Q: The target is PTS sugar transporter subunit IIA.

Target sequence: MDLKLADRLSPETVITNLKAREKMGAIREIAEHLVKKGLILNNEEFLRAIDNRENLESTGIGDGIAIPHAKTDAVRDLILTLAISKAGVDFEAVDGKPSHIIFMIVSPDSHKGEYIRILARLSKLVRKKGFKDRLLEARSKAEIIDVIRGLE

Starting minibinder: SEEEEEAAELLREEIMSMTENAVKYLEEDYDEEAAQRILKKIEKLMEKKLFAKAFRTLLIDMGEVVENN

Computed backbone of the complex, before any changes:
């Protein structure tokens, strides 16, 4: 497998400091950013899909990380978005801690295999020592992408 | 309630689908025995309706298998 997370990110899908402080606000801030960048085929369907998924149960996995996700044909290809929250977002995470690193994954149904491979790579990446600190210290979208590239 | 049971069924379907895809991926490229242990662990969490914990566990355990290979 030749998947590189850094190749799935661009300045358009990186948010250097998310302003929302709670789960649904954060998800909507990220989603509206993607809509503004013209990356979404159907805005209402997209917003509904990501809202519906997070309302089922939180995707805050703990240790400062959340992975909001949805399957929807409102996107043509899998979109990986990385949002940094220096203040932290109450994502209702399983460990009760705020989330600072939020990876949003949205994909059409036709990309099931790619979706799982992205999750596997993310799982490996977030275990790297200093991963969160290096991202929180980064001061630009390019620097964030370089941190990801150096650690994967 | 009916709404709570419907939500639980949707989560169960999603997490089991993700788990099946993860197991297939891990069996093909990494470690079949570890993949089966993950499957059994997730199934037990799903029986208890611990959906958020199951999602987290799937991610963590998958990452361990990938890292160790």

All structures and binding effects here are computed, and none has been tested experimentally.

The first mutation is K to I at position 53, in binder helix 3, where the lysine makes no lasting target contact. True or false: this mutant is predicted to bind less tightly than the starting design.

A: False; it is predicted to bind more tightly, and becomes the parent sequence. The isoleucine only grazes target V94, while binder F55 gains contact with target I67. The benefit may be indirect, through better seating of helix 3.

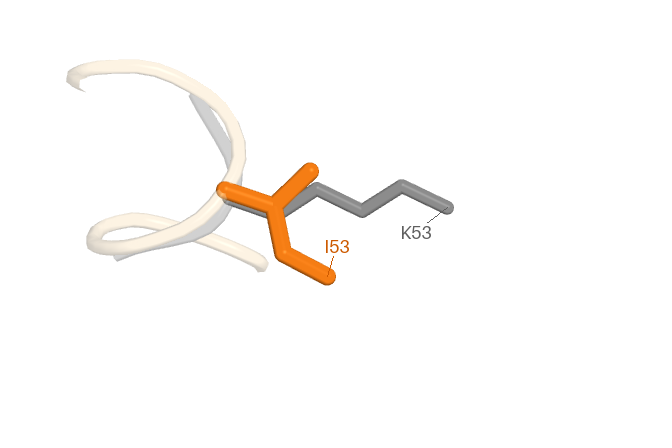
K to I at binder position 53, with the old side chain gray and the new one orange; target residues, blue in other close-ups, are too distant to appear. These views use one predicted model apiece and draw its polar contacts as dashes; a bond that most other predictions lack is treated as absent in the text.

Q: Binder M18, in helix 1, rests against target Y115. Is binding preserved with M to I at position 18?

A: Yes, predicted binding is essentially preserved, and the parent sequence stays. Isoleucine also meets Y115, so either hydrophobic side chain seems to serve.

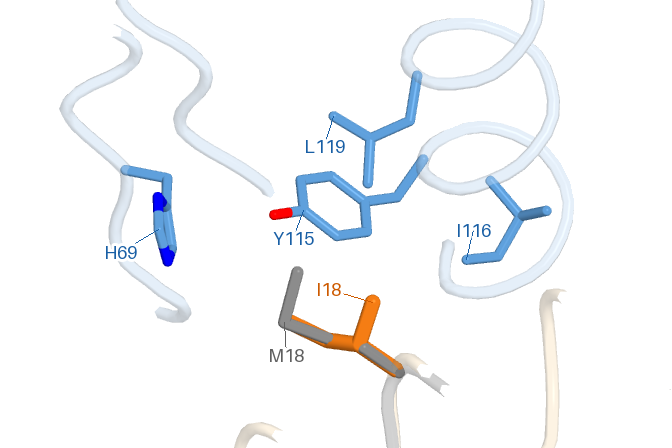
M to I at position 18, with target H69, Y115, I116 and L119.

Q: Binder A52, in helix 3, touches target E57 and hydrogen-bonds to it through the backbone. True or false: A to Q at position 52 would cost some binding.

A: True, much of the predicted binding is lost, so alanine stays. The mutant cannot be placed reliably on the target, leaving no contacts to explain the loss.

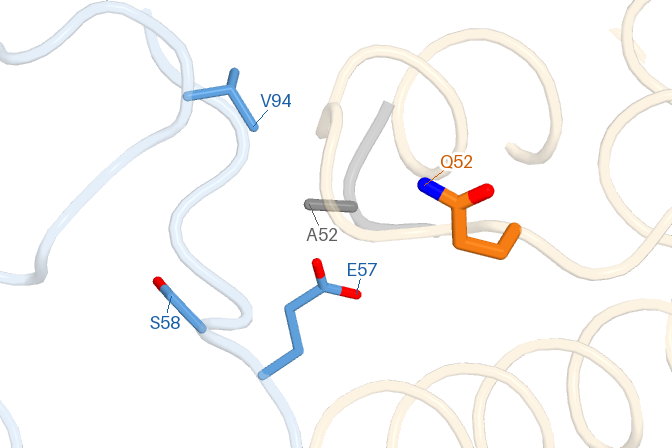
A to Q at position 52, overlaid on the parent's pose, with target E57, S58 and V94.

Q: Binder E14, in helix 1, forms a salt bridge with target R53 and a hydrogen bond with target H69. With E to Q at position 14, would binding get stronger?

A: No, it is predicted to weaken sharply, and the mutation is dropped. Glutamine merely brushes target R53 and L56, losing both interactions, and binder A52 loses its backbone bond to target E57. Since glutamine is similar in size but neutral, the charge probably matters.

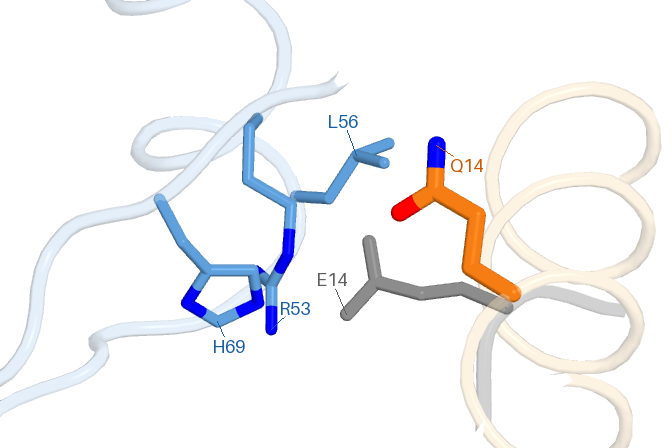
E to Q at position 14, with target R53, L56 and H69.

Q: E to A at position 14 replaces that same partner of target R53 and H69. True or false: this mutant binds less tightly than the parent sequence.

A: True, it is predicted to bind far less tightly, and glutamate stays. No dependable bound structure emerges, but alanine can supply neither side-chain interaction, which plausibly explains the drop.

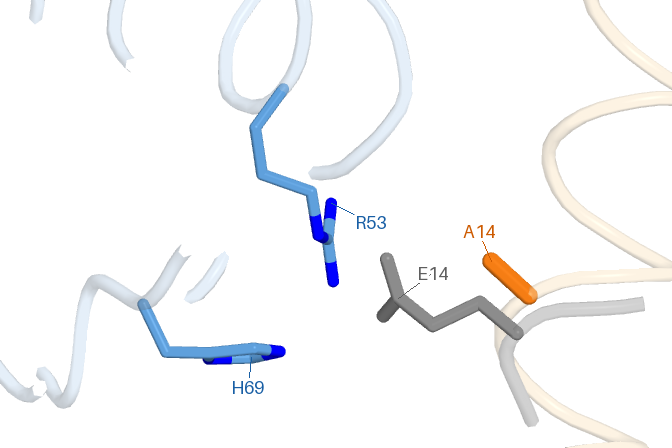
E to A at position 14, with target R53 and H69.

Q: Binder V66, in helix 3, lightly touches target A120 and K124. Is binding preserved with V to L at position 66?

A: Preserved and greatly improved, by prediction, so this becomes the parent sequence. Leucine sits firmly against both residues, probably because its extra carbon spans the gap to the target helix. Binder L59 also shifts its contacts, losing a backbone hydrogen bond to target S123.

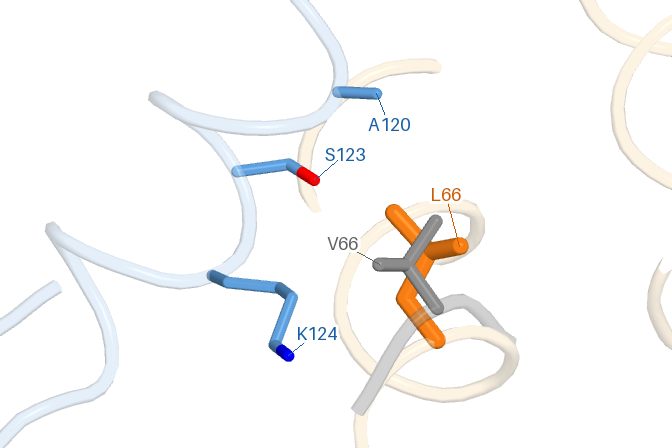
V to L at position 66, with target A120, S123 and K124.

Q: Binder M18 now contacts target H69 and Y115. True or false: M to I at position 18 would cost this parent some binding.

A: False; predicted binding is retained, and the parent sequence stands. Isoleucine keeps Y115 but loses H69, suggesting that the latter contact adds little.

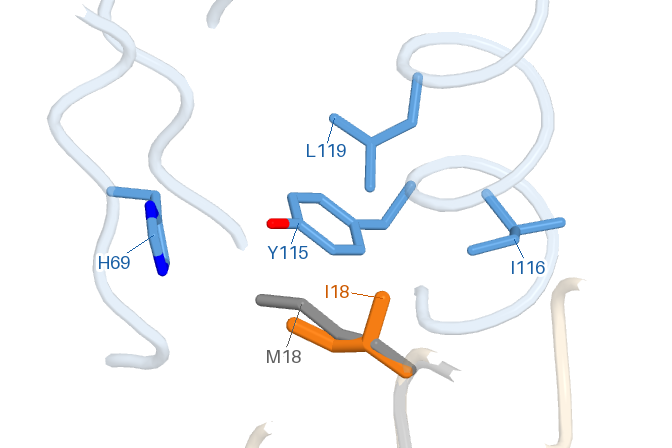
M to I at position 18, beside target H69, Y115, I116 and L119.

Q: Binder A22, in helix 1, lies against target I116, while binder E32, in helix 2, has no regular target partner. Would A to T at position 22 plus E to K at position 32 strengthen binding?

A: No, modelled binding stays about the same, and neither is kept. Threonine only skims I116, and the lysine finds no lasting partner, which may be why the charge reversal is tolerated.

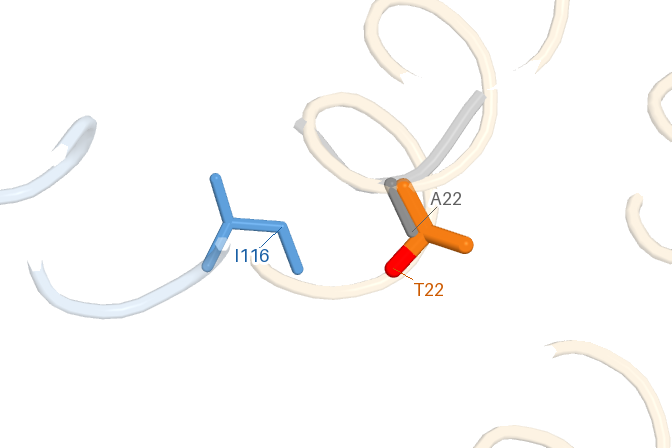
A to T at position 22, with target I116.

Q: A to L at position 52 replaces the alanine beside target E57. True or false: this mutant binds less tightly than the parent sequence.

A: False; predicted binding is roughly equal, so the parent is unchanged. Leucine keeps the backbone bond and spreads across target loop residues E57, S58, T59 and V94. Binder L59 and M62 lose contact with target I67 and I116, respectively, perhaps offsetting that gain. Leucine's fit suggests that size alone is not glutamine's problem here.

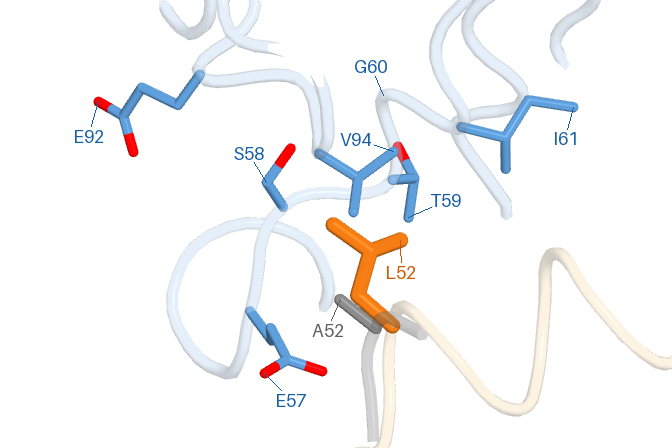
A to L at position 52, with target E57 through I61, E92 and V94.

Q: Binder N21, in helix 1, contacts target I116, and binder A52 contacts target E57. Is binding preserved with N to G at position 21 plus A to L at position 52?

A: Preserved and improved in the prediction, and both enter the parent sequence. Leucine covers the same loops, while glycine hardly reaches I116. Binder Y25 now settles against I116, and binder R56 gains a salt bridge with target D63. Since leucine alone changes little, glycine seems to make the difference, perhaps by making room for Y25, though it may need the leucine too.

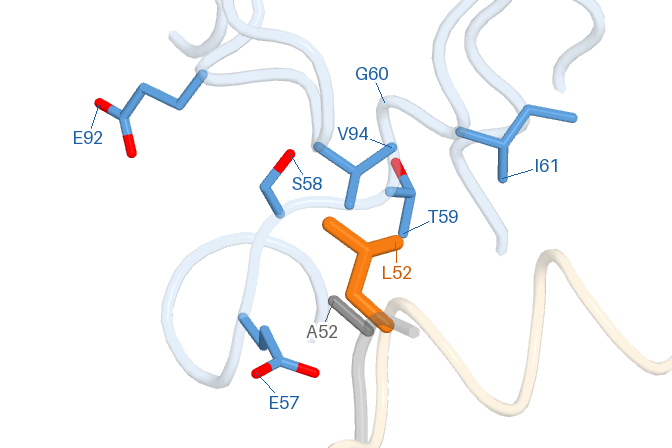
A to L at position 52, beside target E57 through I61, E92 and V94.

Q: Binder I15, in helix 1, has no persistent target contact. True or false: I to M at position 15 would cost some binding.

A: False; computed binding is retained, and isoleucine stays. Methionine doesn't engage the target either, which likely explains the indifference.

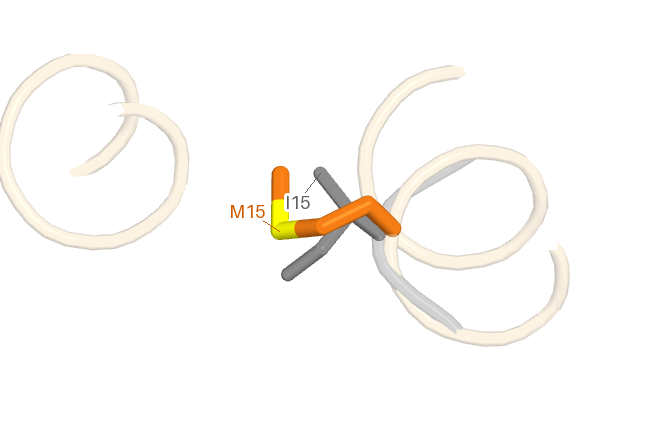
I to M at position 15, with no target residue near enough to show.

Q: Binder A7, in helix 1, just grazes target L56. With A to K at position 7, would binding get stronger?

A: No, it is expected to stay about the same, so alanine remains. Lysine leans on L56, presumably through its hydrocarbon stem, but the salt bridge from binder R56 to target D63 disappears, possibly cancelling any benefit.

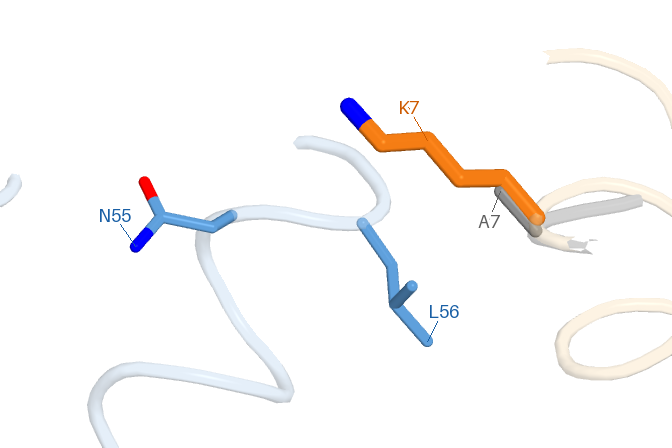
A to K at position 7, with target N55 and L56.

Q: Binder A22 now only brushes target I116, and binder E43, in helix 2, has no stable target contact. True or false: a mutant with A to T at position 22 and E to L at position 43 binds less tightly than the parent sequence.

A: True, far less tightly by prediction, and both are discarded. Without a trustworthy bound structure, contacts cannot say why. The earlier threonine mutant is tolerated, but lacks G21, so neither mutation can take the blame alone.

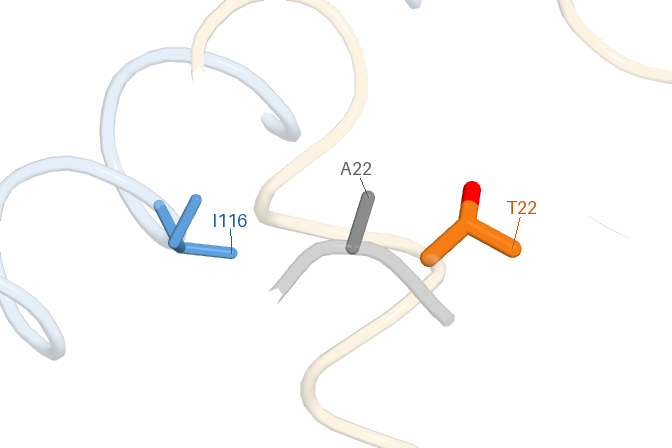
A to T at position 22, overlaid on the parent's pose, with target I116.

Q: Binder A7 skims target L56, and binder M18 now meets target H69, Y115 and L119. Is binding preserved with A to K at position 7 plus M to I at position 18?

A: Yes, essentially preserved in the model; neither is carried forward. Lysine rests on L56, and isoleucine keeps only Y115. Binder F55 switches from target I67 to L119, perhaps covering for the methionine.

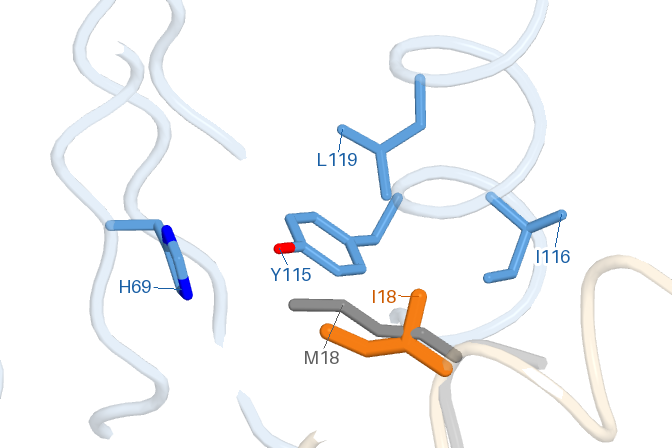
M to I at position 18, near target H69, Y115, I116 and L119.

Q: Binder E14 pairs with target R53 and H69, while binder E67, in helix 3, scarcely reaches target R127. True or false: E to Q at position 14 plus E to D at position 67 would cost some binding.

A: True, predicted binding falls, and the parent sequence stays. Glutamine hydrogen-bonds to R53 but loses the salt bridge and the H69 bond. Aspartate forms a salt bridge with R127, apparently too little to make up for the missing charge at position 14.

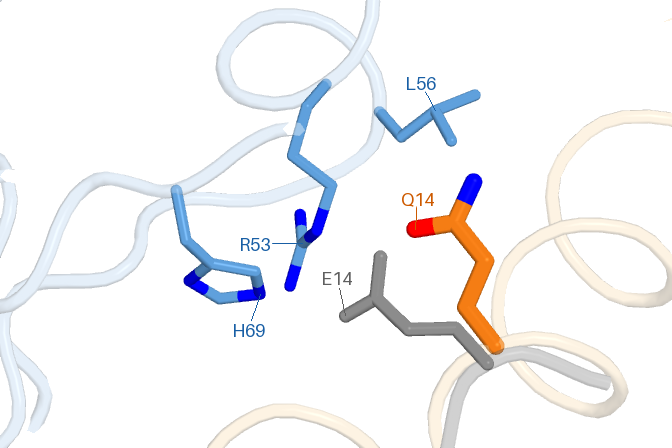
E to Q at position 14, beside target R53, L56 and H69.

Q: Binder R56, in helix 3, lies against target I61, hydrogen-bonds to its backbone and forms a salt bridge with target D63. Would R to N at position 56 strengthen binding?

A: No, it is predicted to weaken greatly, so arginine stays. Asparagine still touches I61 but makes neither polar interaction. Being short and neutral, it probably cannot anchor this loop.

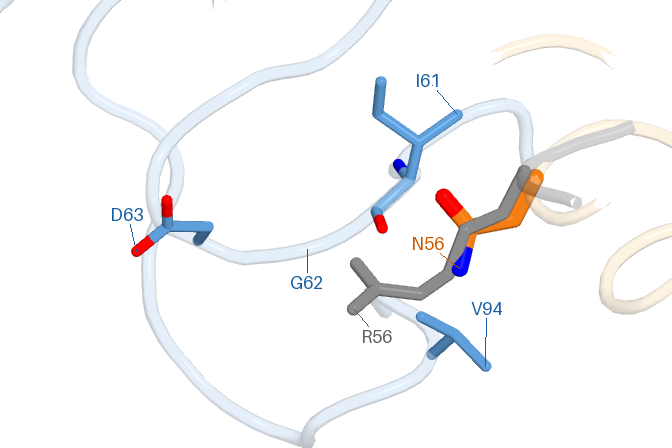
R to N at position 56, with target I61, G62, D63 and V94.

Q: Take M to I at position 18 alone, where this parent's methionine touches target H69, Y115 and L119. True or false: the mutant binds less tightly.

A: False; predicted binding is roughly equal, and methionine remains. Isoleucine again holds only Y115 while binder F55 picks up L119, so that rearrangement doesn't require lysine at position 7.

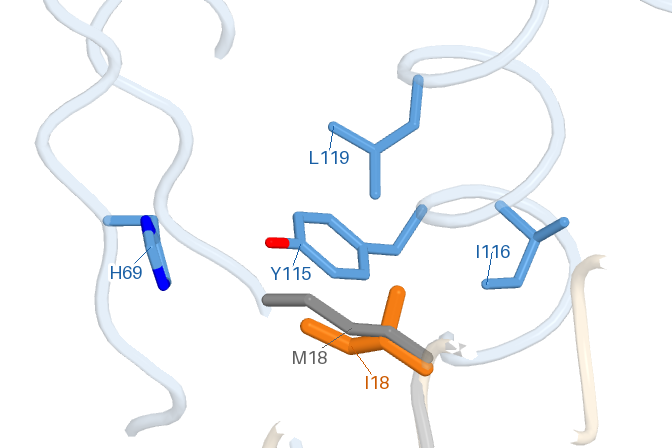
M to I at position 18, shown with target H69, Y115, I116 and L119.

Q: Binder A8, in helix 1, makes no consistent target contact, and M18 has those same partners. Is binding preserved with A to N at position 8 plus M to I at position 18?

A: Yes, predicted binding is essentially preserved, and neither is adopted. Asparagine finds no target partner and isoleucine behaves as before, suggesting that position 8 contributes little.

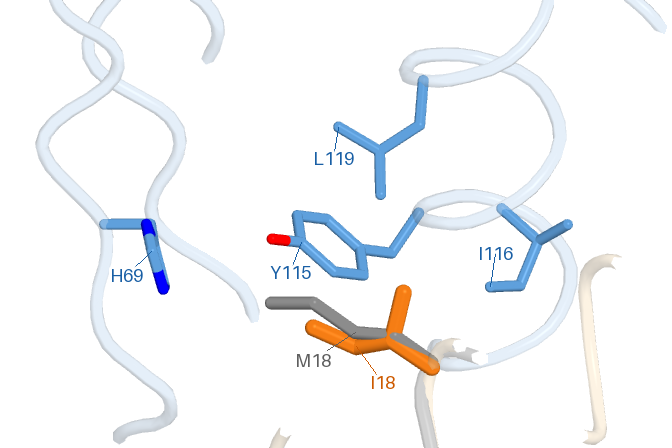
M to I at position 18, alongside target H69, Y115, I116 and L119.

Q: Which design comes out best overall?

A: The one with N to G at position 21, A to L at position 52, K to I at position 53 and V to L at position 66. It is predicted to bind far better than the starting design, with a confidently modelled interface.

Final sequence: SEEEEEAAELLREEIMSMTEGAVKYLEEDYDEEAAQRILKKIEKLMEKKLFLIAFRTLLIDMGEVLENN

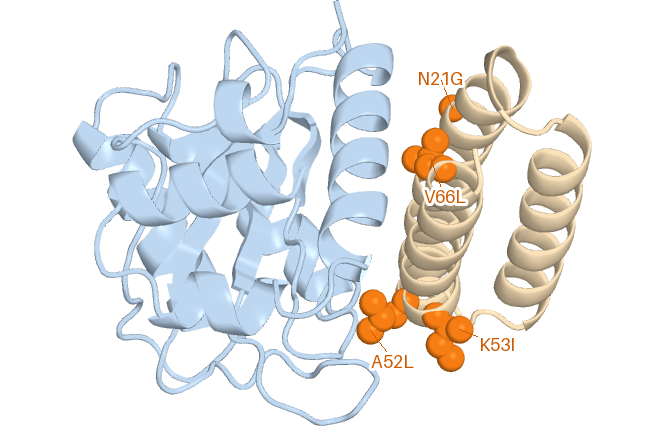
The whole final complex, with the target pale blue, the binder pale orange and side chains that differ from the start as orange spheres.

Q: What does this target want from a binder?

A: The predictions favor two charged anchors: glutamate at binder position 14, facing target R53 and H69, and arginine at 56, reaching the target's I61 backbone and D63.

Around these they favor hydrophobic packing. On binder helix 1, L10 and L11 cover target L56, methionine or isoleucine at 18 meets target Y115, and Y25 lies on target I116, R117 and A120. On helix 3, F55 contacts target I61, I67 and H69, while L59 and M62 follow the target helix at L119, A120 and S123. Of these binder positions only 18 is varied, so the others' importance is inferred from structure.

The largest predicted gain comes from leucine at 66, against target A120 and K124. Isoleucine at 53 is also favored, as is glycine at 21 together with leucine at 52. Extra contact alone, as with lysine at 7, need not help. The predictions argue against neutralizing either anchor, placing glutamine at 52, or combining threonine at 22 with leucine at 43.